Target, the ribosomal-protein-alanine acetyltransferase from an unclassified Lactobacillus: MWKKFKDWTSNNSGSESKFQSEQILINNQLFTLRSANESDIDRFLKMEKELYEGRTPWDAGAFTREIRRHQDALYLILENTNDLVAFIGLNWNHEESHITNFAVLTSYQEQGIGRWLLNYAIDYSRKLKAKKLTLEVSVENNIAIHLYHTVGFRDGNIKRFYYNFNNGDAMNMELDLERKEHEE
Starting binder, a nanobody (VHH): QVQLQESGGGLVQAGDSLRLSCAASGRTISNYVMGWFRQAPGKEREFVAASGSRTYYADSVKGRFTISRNNAKNTVYLQMNSLKPEDTAVYYCVARYIPPLMASRPYPGPLYWGQGTQVTVSS

The predicted pose of the binder on its target:
């Protein structure tokens, strides 16, 4: 049985906190879960190019800014010996945790990895005492929207961008964290 | 990457109908938001219609134009009814890739354009 340890720094207010890496078994495959650092940015950009037909929705500066937010942001990596398999980025305030970016490498999709990492982020957000977890998703991304519904996210407002193909319409989604854990 | 070829333009009279086609190759259109833009002489390129999980129209064409797609034929159509001289323009088919990914902020993904087809509406 996989034993979690809580290896939070003594200062949960976040300055200089380090996430302790863990070995994780998903679908009989072994991964390392760890926090990202700036040396990972080139691997993020390579993964984005694969997933977005050569484009990088976030540039190096965007990743750098989020990774440097030590007090109120965290980027998590799931990797094996060969690949950066998935990542999820969070930032938060006293009321809300927000998923800023979330991706799974194509060859690792549909194996429960995305769901596992999303549930980890949900649990992390509860430990932060956030009241809700939020994200934005393209209204066109039915696979992601379905996943979010299965873990209990609800649809929110839609930003309309009907003249501009650059950004497309986005839907806010949110998960209430105050009652009890979502159920499978 | 997706390649787009428009057809069906021509010269028509005001009040006529015309159907434009956009044949896609290299990729299936099911992974794209498909749309139409137009550019009249001396004017900026403007949005006309888009078809994705939702359908959108510019106010100037709403009720007269209908965008549709046939995924089996890998083709997008623009049915243009009740044409007016101000509809005269080069019409471009456009595709925006929809990545199969998880959440991200609004995505400025790759945008692909066709060569355009001329529509001329005489009074």
């Amino acid at each position: 049985m996989w034993k979690k340890f809580k290896d939070w720094t003594s200062n949960n207010s976040g300055s200089e906190s380090k996430f302790q890496s863990e070995q994780i078994l998903i679908n009989n495959q072994l991964f390392t879960l760890r926090s990202a650092n700036e040396s990972d940015i080139d691997r993020f950009l390579k993964m984005e190019k694969e997933l977005y037909e050569g484009r990088t929705p976030w540039d190096a500066g965007a990743f750098t800014r989020e990774i440097r937010r030590h007090q109120d942001a965290l980027y998590l990596i799931l990797e094996n010996t060969n690949d950066l398999v998935a990542f999820i980025g969070l930032n938060w305030n006293h009321e809300e945790s927000h998923i800023t970016n979330f991706a799974v490498l194509t060859s690792y999709q549909e194996q429960g990895i995305g769901r596992w990492l999303l549930n980890y982020a949900i649990d992390y957000s509860r430990k932060l005492k956030a009241k809700k977890l939020t994200l934005e998703v393209s209204v066109e991304n039915n696979i992601a929207i379905h996943l979010y519904h299965t873990v209990g996210f609800r649809d929110g407002n839609i930003k309309r961008f009907y003249y501009n193909f650059n950004n497309g319409d986005a839907m806010n989604m949110e998960l209430d964290l105050e009652r009890k854990e979502h159920e499978e | 990457q997706v390649q787009l070829q428009e057809s069906g333009g021509g010269l028509v009279q005001a009040g006529d109908s015309l159907r434009l086609s956009c044949a896609a190759s290299g990729r299936t259109i099911s992974n794209y938001v498909m749309g139409w833009f137009r550019q009249a002489p001396g004017k900026e390129r403007e949005f006309v219609a888009a078809s994705g999980s939702r359908t959108y129209y510019a106010d100037s064409v709403k009720g007269r134009f209908t965008i549709s797609r046939n995924n089996a034929k890998n083709t997008v159509y623009l049915q243009m009814n009740s044409l007016k001289p101000e509809d005269t323009a080069v019409y471009y088919c456009v595709a925006r890739y929809i990545p199969p990914l998880m959440a991200s902020r609004p995505y400025p993904g790759p945008l692909y354009w066709g060569q355009g087809t001329q529509v001329t509406v005489s009074s």

Residues are numbered sequentially along each chain shown, so the nanobody numbers follow no antibody scheme. The target belongs to a family of enzymes that move an acetyl group from acetyl-CoA onto a protein's N-terminus.

The modelled site mixes loops, strands and a helix edge. On the target, Glu53 faces three binder residues: Arg27 in a salt bridge, and Tyr32 and Tyr112 through H-bonds. Target Phe165 is a greasy patch met by the binder's Val33, Phe37, Phe47, Ala50, Val94, Arg96 and Leu111. Target Glu140 takes H-bonds from binder Ser53, and binder Ala103, in the long CDR3, pairs backbone to backbone with target Phe102. Every structure here is a computed model, and every effect on binding is a calculated interface score; nothing was tested at the bench.

Can two binder positions both take Phe, through the mutations Y56F in CDR2 and I98F in CDR3? Tyr56 only grazes target Val139, Tyr162 and Asp169, while Ile98 packs against target Glu140.

Prediction: the pair underperforms the baseline in silico, so the starting design stays. The model finds no placement it trusts, which leaves no new contacts to read. One possible reason is that flat, bulky Phe98 fits less easily than Ile beside Glu140.

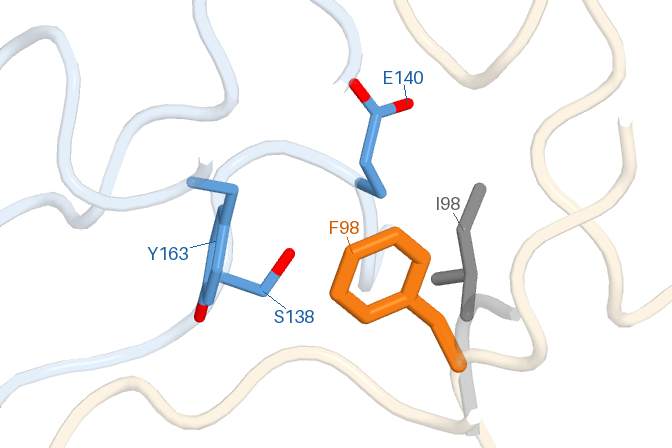
I98F beside target Ser138, Glu140 and Tyr163, with the old side chain in gray, the new one in orange and the target's residues in blue. The close-ups each come from a single predicted structure, whose polar contacts are dashed; only those that persist from model to model count as bonds in the text.

What if CDR3 becomes more polar, with I98H and L111R? Ile98 packs on target Glu140, and Leu111 rests on target Phe165.

Prediction: this step also underperforms in silico, and the baseline is unchanged. Again the modelled pose is too uncertain to show what the new residues touch. Arg111 would bring a charge to a spot where Leu met an aromatic ring, a likely handicap, though the two mutations can't be separated.

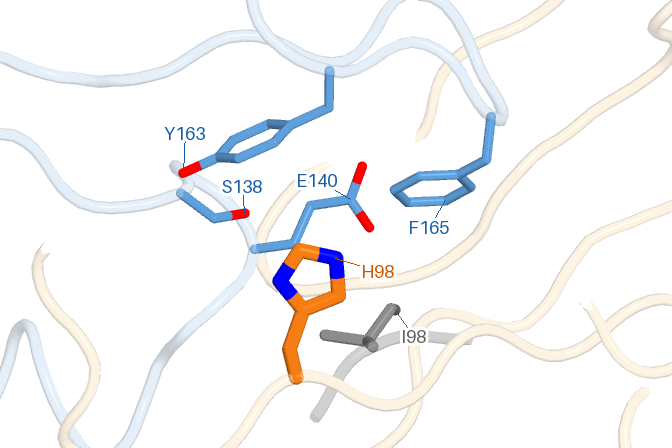
I98H near target Ser138, Glu140, Tyr163 and Phe165.

Is there room for a side chain at CDR2 position 52? This step combines G52D with R105Y in CDR3. Gly52 lightly touches target Glu140, and Arg105 has slight contact with target Thr100 and Glu136.

Prediction: the double mutant underperforms in silico, and the starting design remains the baseline. No reliable pose emerges. Gly has no side chain, so any replacement must find space against the target, which may be part of the problem.

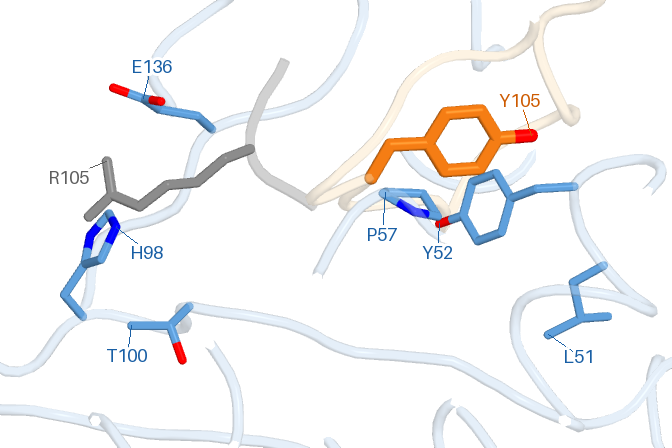
R105Y, with the variant laid onto the earlier design's pose, near target Leu51, Tyr52, Pro57, His98, Thr100 and Glu136.

Does Arg96 need to be Arg? The mutations are Y57W in CDR2 and R96N in CDR3. Tyr57 has no steady contact with the target. Arg96 uses its side chain to H-bond to the backbone of target Phe165, and it packs on Phe165 and Asn166.

Prediction: the variant performs about level with the baseline in silico, so it isn't carried forward. Asn96 keeps only the packing on Phe165, and Trp57 still finds no steady partner. Elsewhere, binder Arg54 forms a salt bridge with target Asp169, Tyr56 H-bonds to target Glu140, and Tyr107 packs on target Arg55, while Pro110 leaves target Glu53. These gains may offset what Arg96 gave up.

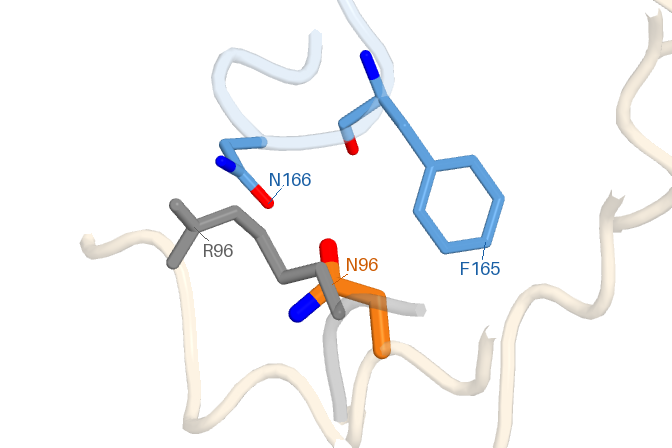
R96N at target Phe165 and Asn166.

How does the interface respond to R27L in CDR1 together with A103M in CDR3? Arg27 holds a salt bridge with target Glu53. Ala103 pairs its backbone with that of target Phe102 and packs on target Tyr148.

Prediction: the pair underperforms in silico, leaving the baseline as it was. The model settles on no dependable pose. Leu27 is uncharged and can't form a salt bridge with Glu53, a plausible cost, but Met103 changed at the same time.

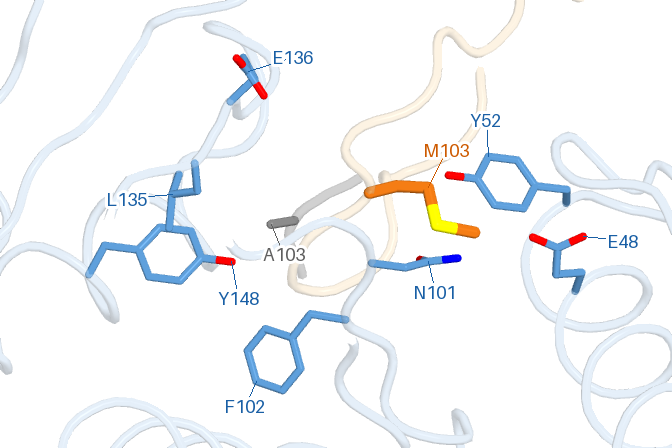
A103M near target Glu48, Tyr52, Asn101, Phe102, Leu135, Glu136 and Tyr148.

Can the middle of CDR3 sit differently with P100G and L101V? Pro100 only brushes target Leu51, Gln109 and Asn141. Leu101 is similarly loose against target Ala103, Val104, Gln109, Asn141 and Ala144.

Prediction: the pair outperforms the baseline by a wide margin in silico, and both mutations are carried forward. Gly100 now pairs backbone to backbone with target Leu51. Val101 packs on target Leu51 and Tyr52, and its backbone H-bonds to target Asn141. Next door, binder Met102 gains a backbone pairing with target Phe102 and packs on Gly114. Val is smaller than Leu, which may help this stretch settle, but the step can't divide the credit.

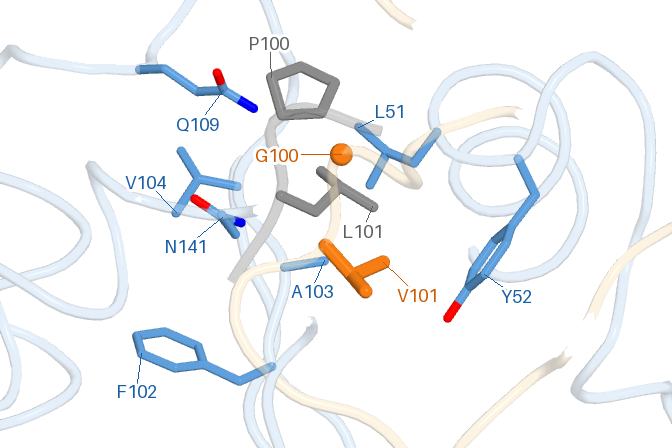
P100G and L101V among target Leu51, Tyr52, Phe102, Ala103, Val104, Gln109 and Asn141.

With that new baseline, can CDR3 take more bulk through A103V and P108F? Ala103 pairs its backbone with target Phe102 and packs on target Leu135. Pro108 has no steady contact.

Prediction: the variant underperforms by a wide margin in silico, and the baseline stands. Val103 packs on target Tyr52 and no longer pairs with Phe102, while Phe108 packs on target Ser138 and Gly168. The salt bridge between binder Arg27 and target Glu53 is lost too. A larger side chain at 103 may push the loop away from the target strand.

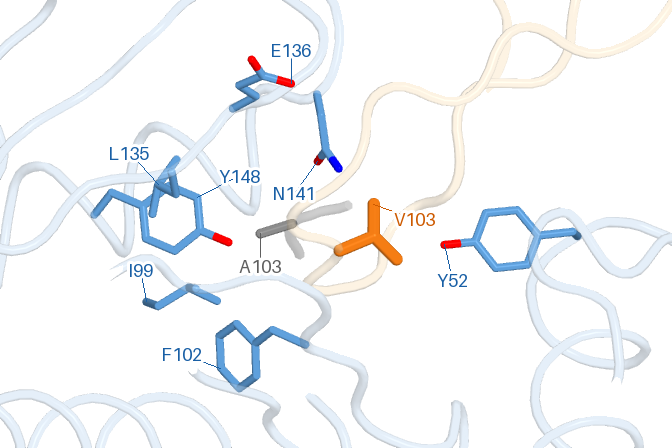
A103V near target Tyr52, Ile99, Phe102, Leu135, Glu136, Asn141 and Tyr148.

Could Tyr stand in for Arg27 while Arg occupies position 52? The mutations are R27Y and G52R. Arg27 is in its salt bridge with target Glu53, and Gly52 skims target Glu140.

Prediction: the double mutant underperforms heavily in silico; nothing is carried forward. Its modelled pose can't be relied on for contacts. Neutral Tyr27 can't restore the salt bridge with Glu53, which may contribute. Arg52 may also matter, and the step doesn't tell them apart.

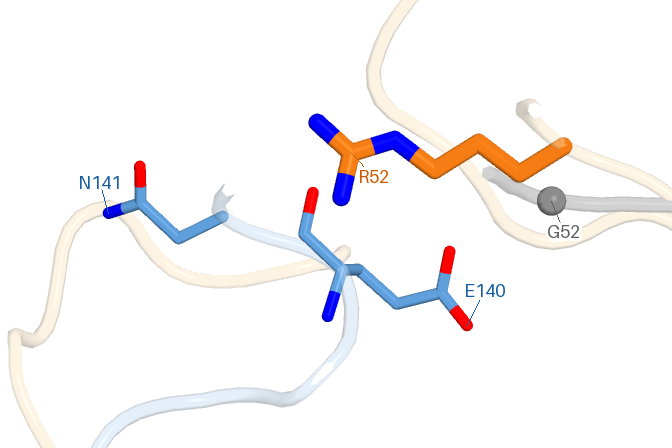
G52R, with the variant laid onto the earlier design's pose, near target Glu140 and Asn141.

What do V33S in CDR1 and Y107R in CDR3 do? Val33 packs on target Glu140 and Phe165, while Tyr107 packs on target Tyr52, Arg55 and Pro57.

Prediction: this step falls far short of the baseline in silico, which is kept. No trustworthy pose shows where the new side chains go. Arg107 would place a positive charge near target Arg55, and that repulsion is one likely cost.

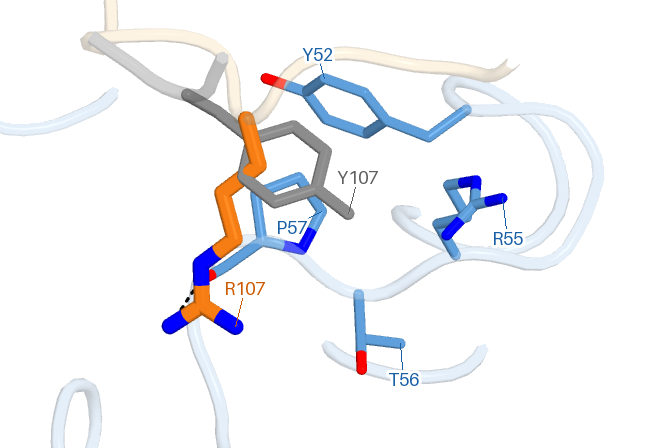
Y107R near target Tyr52, Arg55, Thr56 and Pro57.

Does Phe108 fare differently when paired with R96V? In the baseline, Arg96 packs on target Tyr162 and Phe165, and Pro108 has no steady partner.

Prediction: the combination underperforms in silico, and the baseline holds. Yet Phe108 looks busy: it packs on target Glu140, Phe165, Asn167 and Gly168, its backbone H-bonds to Arg55, and it pairs backbone to backbone with Asn166. Val96 keeps only Phe165. Meanwhile, binder Tyr32 leaves target Glu53 and Ala103 leaves Leu135. The contacts don't clearly explain the result, a reminder that a well-connected residue doesn't guarantee a better interface.

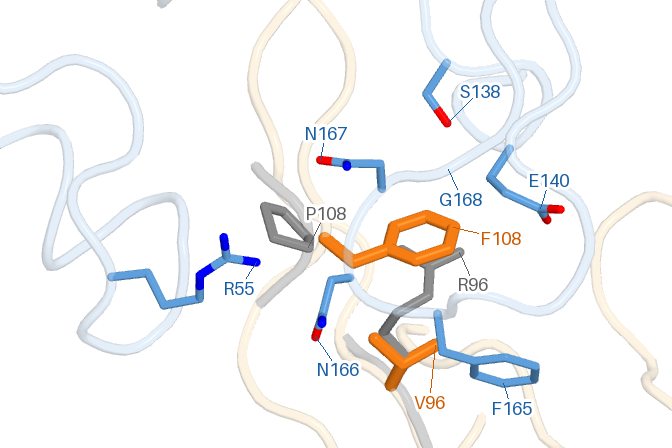
R96V and P108F, with the old binder laid onto the new pose, near target Arg55, Ser138, Glu140, Phe165, Asn166, Asn167 and Gly168.

Will large aromatics suit the middle of CDR3, as V101Y and M102W? Val101 packs on target Leu51 and Tyr52, with a backbone H-bond to Asn141. Met102 pairs its backbone with target Phe102, packs on Phe102 and Gly114, and makes a backbone H-bond to Tyr148.

Prediction: the pair underperforms by a large margin in silico, so Val101 and Met102 stay. The model gives no pose firm enough to interpret. Both newcomers are much bulkier, and crowding in this closely packed stretch is a reasonable suspect.

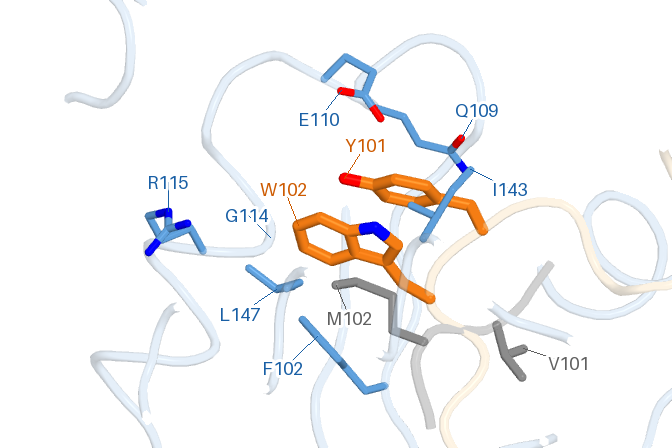
V101Y and M102W near target Phe102, Gln109, Glu110, Gly114, Arg115, Ile143 and Leu147.

What happens when G100P returns the original Pro to position 100, alongside Y56T in CDR2? Tyr56 packs on target Asn166, and Gly100 pairs its backbone with target Leu51.

Prediction: the variant outperforms the baseline in silico, and both mutations are carried forward. Pro100 packs on target Leu51 and its backbone H-bonds to Gln109. Binder Tyr97 now packs on Leu51 as well, and its side chain H-bonds to the Leu51 backbone. Thr56 has only slight contact with Asn166. Pro offers a nonpolar surface to Leu51 that Gly lacks, a likely help, though Thr56 may share the credit.

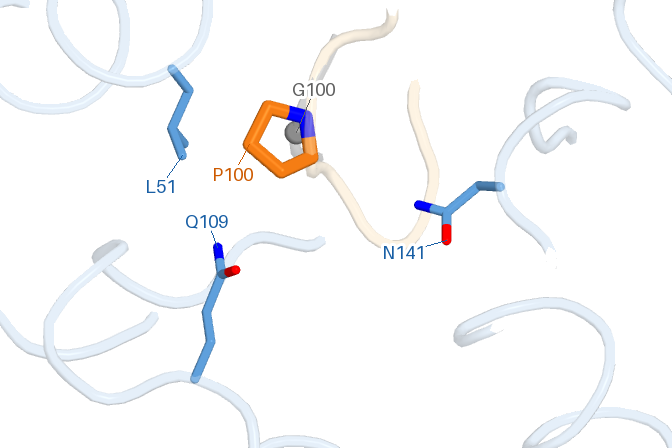
G100P near target Leu51, Gln109 and Asn141.

Can the loop absorb A103W and P108R? Ala103 pairs its backbone with target Phe102 and packs on Leu135; Pro108 now packs on target Phe161 and Tyr162.

Prediction: the double mutant underperforms by a wide margin in silico, and the baseline is retained. Trp103 packs on target Tyr52 but loses the backbone pairing, and Arg108 barely reaches Phe161. Nearby, binder Ser104 drops its H-bond to target Trp58. The sheer size of Trp at a position held by Ala may disturb the loop.

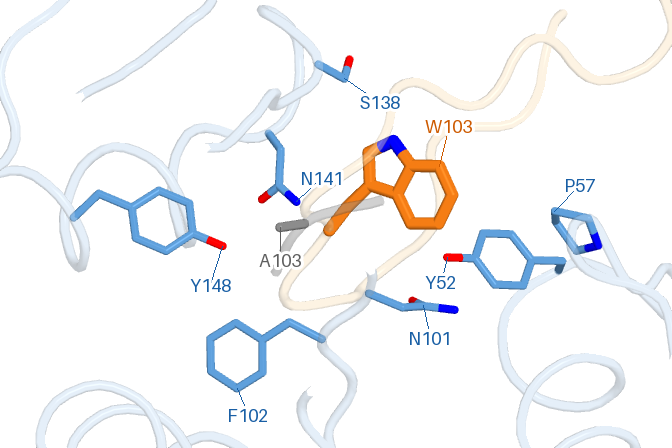
A103W near target Tyr52, Pro57, Asn101, Phe102, Ser138, Asn141 and Tyr148.

Are Tyr97 and Met102 replaceable, here by Y97L and M102R? Tyr97 packs on target Leu51, Tyr52 and Glu53, with its side chain H-bonding to the Leu51 backbone. Met102 packs on target Phe102, pairs with its backbone, and makes a backbone H-bond to Tyr148.

Prediction: the pair underperforms in silico, and the baseline doesn't move. Arg102 keeps the contacts Met102 had. Leu97 still packs on Tyr52 and Glu53 but loses Leu51, and its side chain can't form an H-bond at all. That missing polar group may be part of the cost.

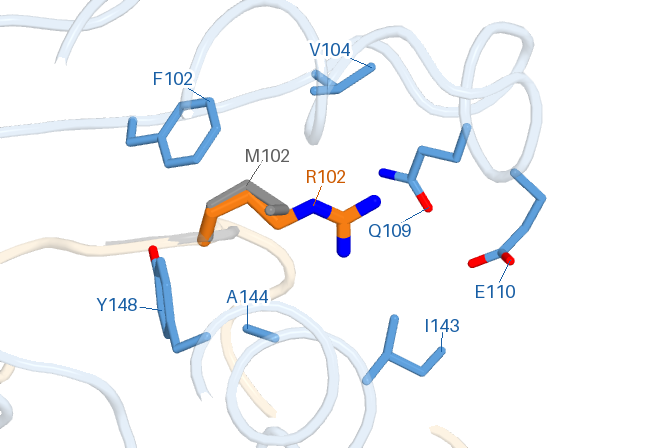
M102R near target Phe102, Val104, Gln109, Glu110, Ile143, Ala144 and Tyr148.

What does Arg54 contribute, given its like-charged neighbor, target Arg160? This step tries R54P in CDR2 with P108G in CDR3. Arg54 also packs on target Asn166 and H-bonds to it through both side chain and backbone. Pro108 packs on target Phe161 and Tyr162.

Prediction: the variant underperforms in silico, so Arg54 and Pro108 remain. Pro54 merely grazes Arg160, and Gly108 has only faint contact with target Asn166, Asn167 and Gly168. Pro has no polar side chain to replace Arg's H-bond to Asn166, which may outweigh any relief from the like charges.

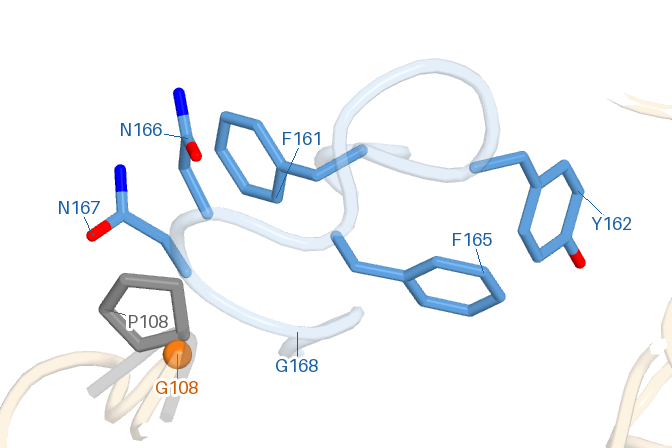
P108G near target Phe161, Tyr162, Phe165, Asn166, Asn167 and Gly168.

Could a new charge pair and more greasy surface help, through P106R and A103L? Pro106 packs on target Glu136, Phe161 and Ala170. Ala103 has its backbone pairing with target Phe102 and packs on Leu135.

Prediction: the pair underperforms strongly in silico, and the baseline persists. Arg106 does form a salt bridge with Glu136, but it also sits near the like-charged target Lys159. Leu103 packs on target Ile99, Asn101, Phe102 and Leu135, yet the backbone pairing disappears. The extra bulk at 103 may again cost more than its added packing returns.

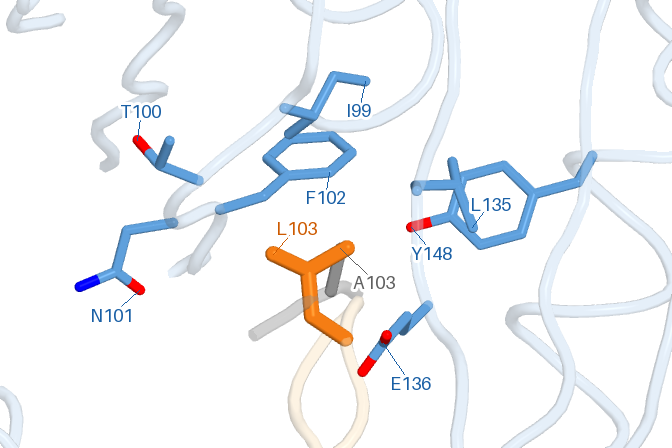
A103L near target Ile99, Thr100, Asn101, Phe102, Leu135, Glu136 and Tyr148.

Do I98T and P108R change the balance? Ile98 packs on target Glu140, and Pro108 on target Phe161 and Tyr162.

Prediction: the variant roughly matches the baseline in silico and isn't carried forward. Thr98 still packs on Glu140, and Arg108 keeps Phe161 but not Tyr162. Binder Gly109 loses its backbone H-bond to Tyr162, while Arg96 gains packing on Phe165. Thr is compact and branched beside its backbone, like Ile, which may be why position 98 accepts it.

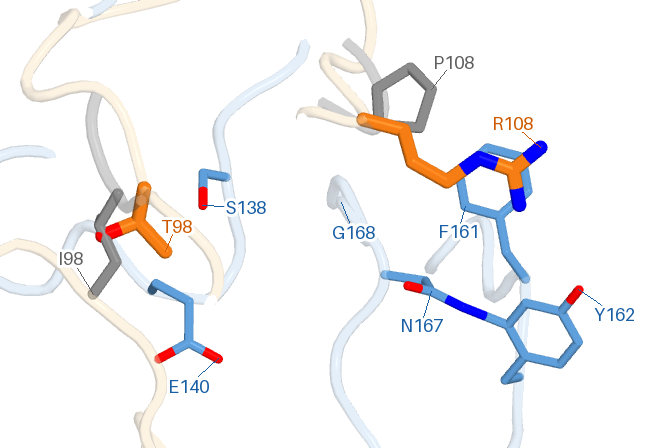
I98T and P108R near target Ser138, Glu140, Phe161, Tyr162, Asn167 and Gly168.

The overall best is the baseline set by Y56T and G100P. Since Pro100 is back, it differs from the start only by Y56T and L101V, and it outperforms that start by a wide margin in silico. Confidence in its modelled interface is moderate.

Final binder: QVQLQESGGGLVQAGDSLRLSCAASGRTISNYVMGWFRQAPGKEREFVAASGSRTTYADSVKGRFTISRNNAKNTVYLQMNSLKPEDTAVYYCVARYIPPVMASRPYPGPLYWGQGTQVTVSS

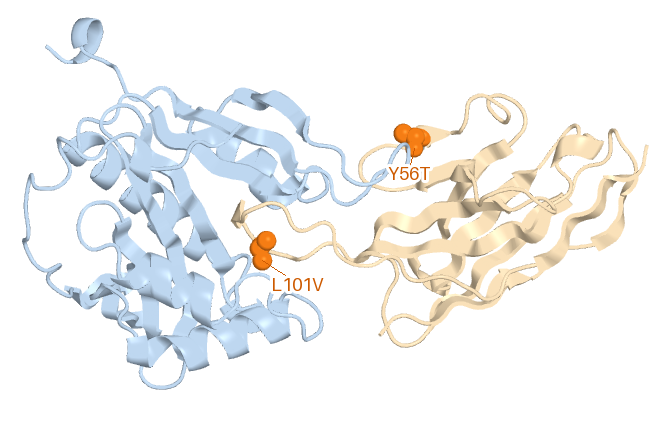
The whole final complex, with the target in pale blue, the binder in pale orange and the side chains that differ from the start as orange spheres.

So what does this target want from a binder? The predictions favor a CDR3 that lies close along the target, with small or modest side chains where it is tightest. Ala103 is the clearest case: Met, Val, Trp and Leu all came with losses, though always beside a second mutation. Keep it small, so its backbone can pair with target Phe102. At 101, Val looks better suited than Leu or Tyr, facing target Leu51 and Tyr52. Pro100 adds nonpolar contact with Leu51, and Tyr97 offers both a ring and an H-bonding group there.

Around this core, the predictions favor a positive charge at 27 for target Glu53, a polar side chain at 54 that can reach Asn166, and nonpolar residues facing Phe165, such as Val33 and Leu111. Position 98 seems to prefer a compact, branched residue beside Glu140. Position 52 is best left as Gly, and Tyr107 is safer than a positive charge near target Arg55.

Some positions look more forgiving. Asn96 was tolerated alongside Y57W, and Arg108 alongside I98T, which suggests Trp103 drove much of the loss when Arg108 was paired with it. Above all, avoid bulk at 103 and large aromatics at 101 and 102, and don't expect a new salt bridge or a busier residue to make up for a disturbed loop. Most mutations came in pairs, so these remain leads for single-mutation tests.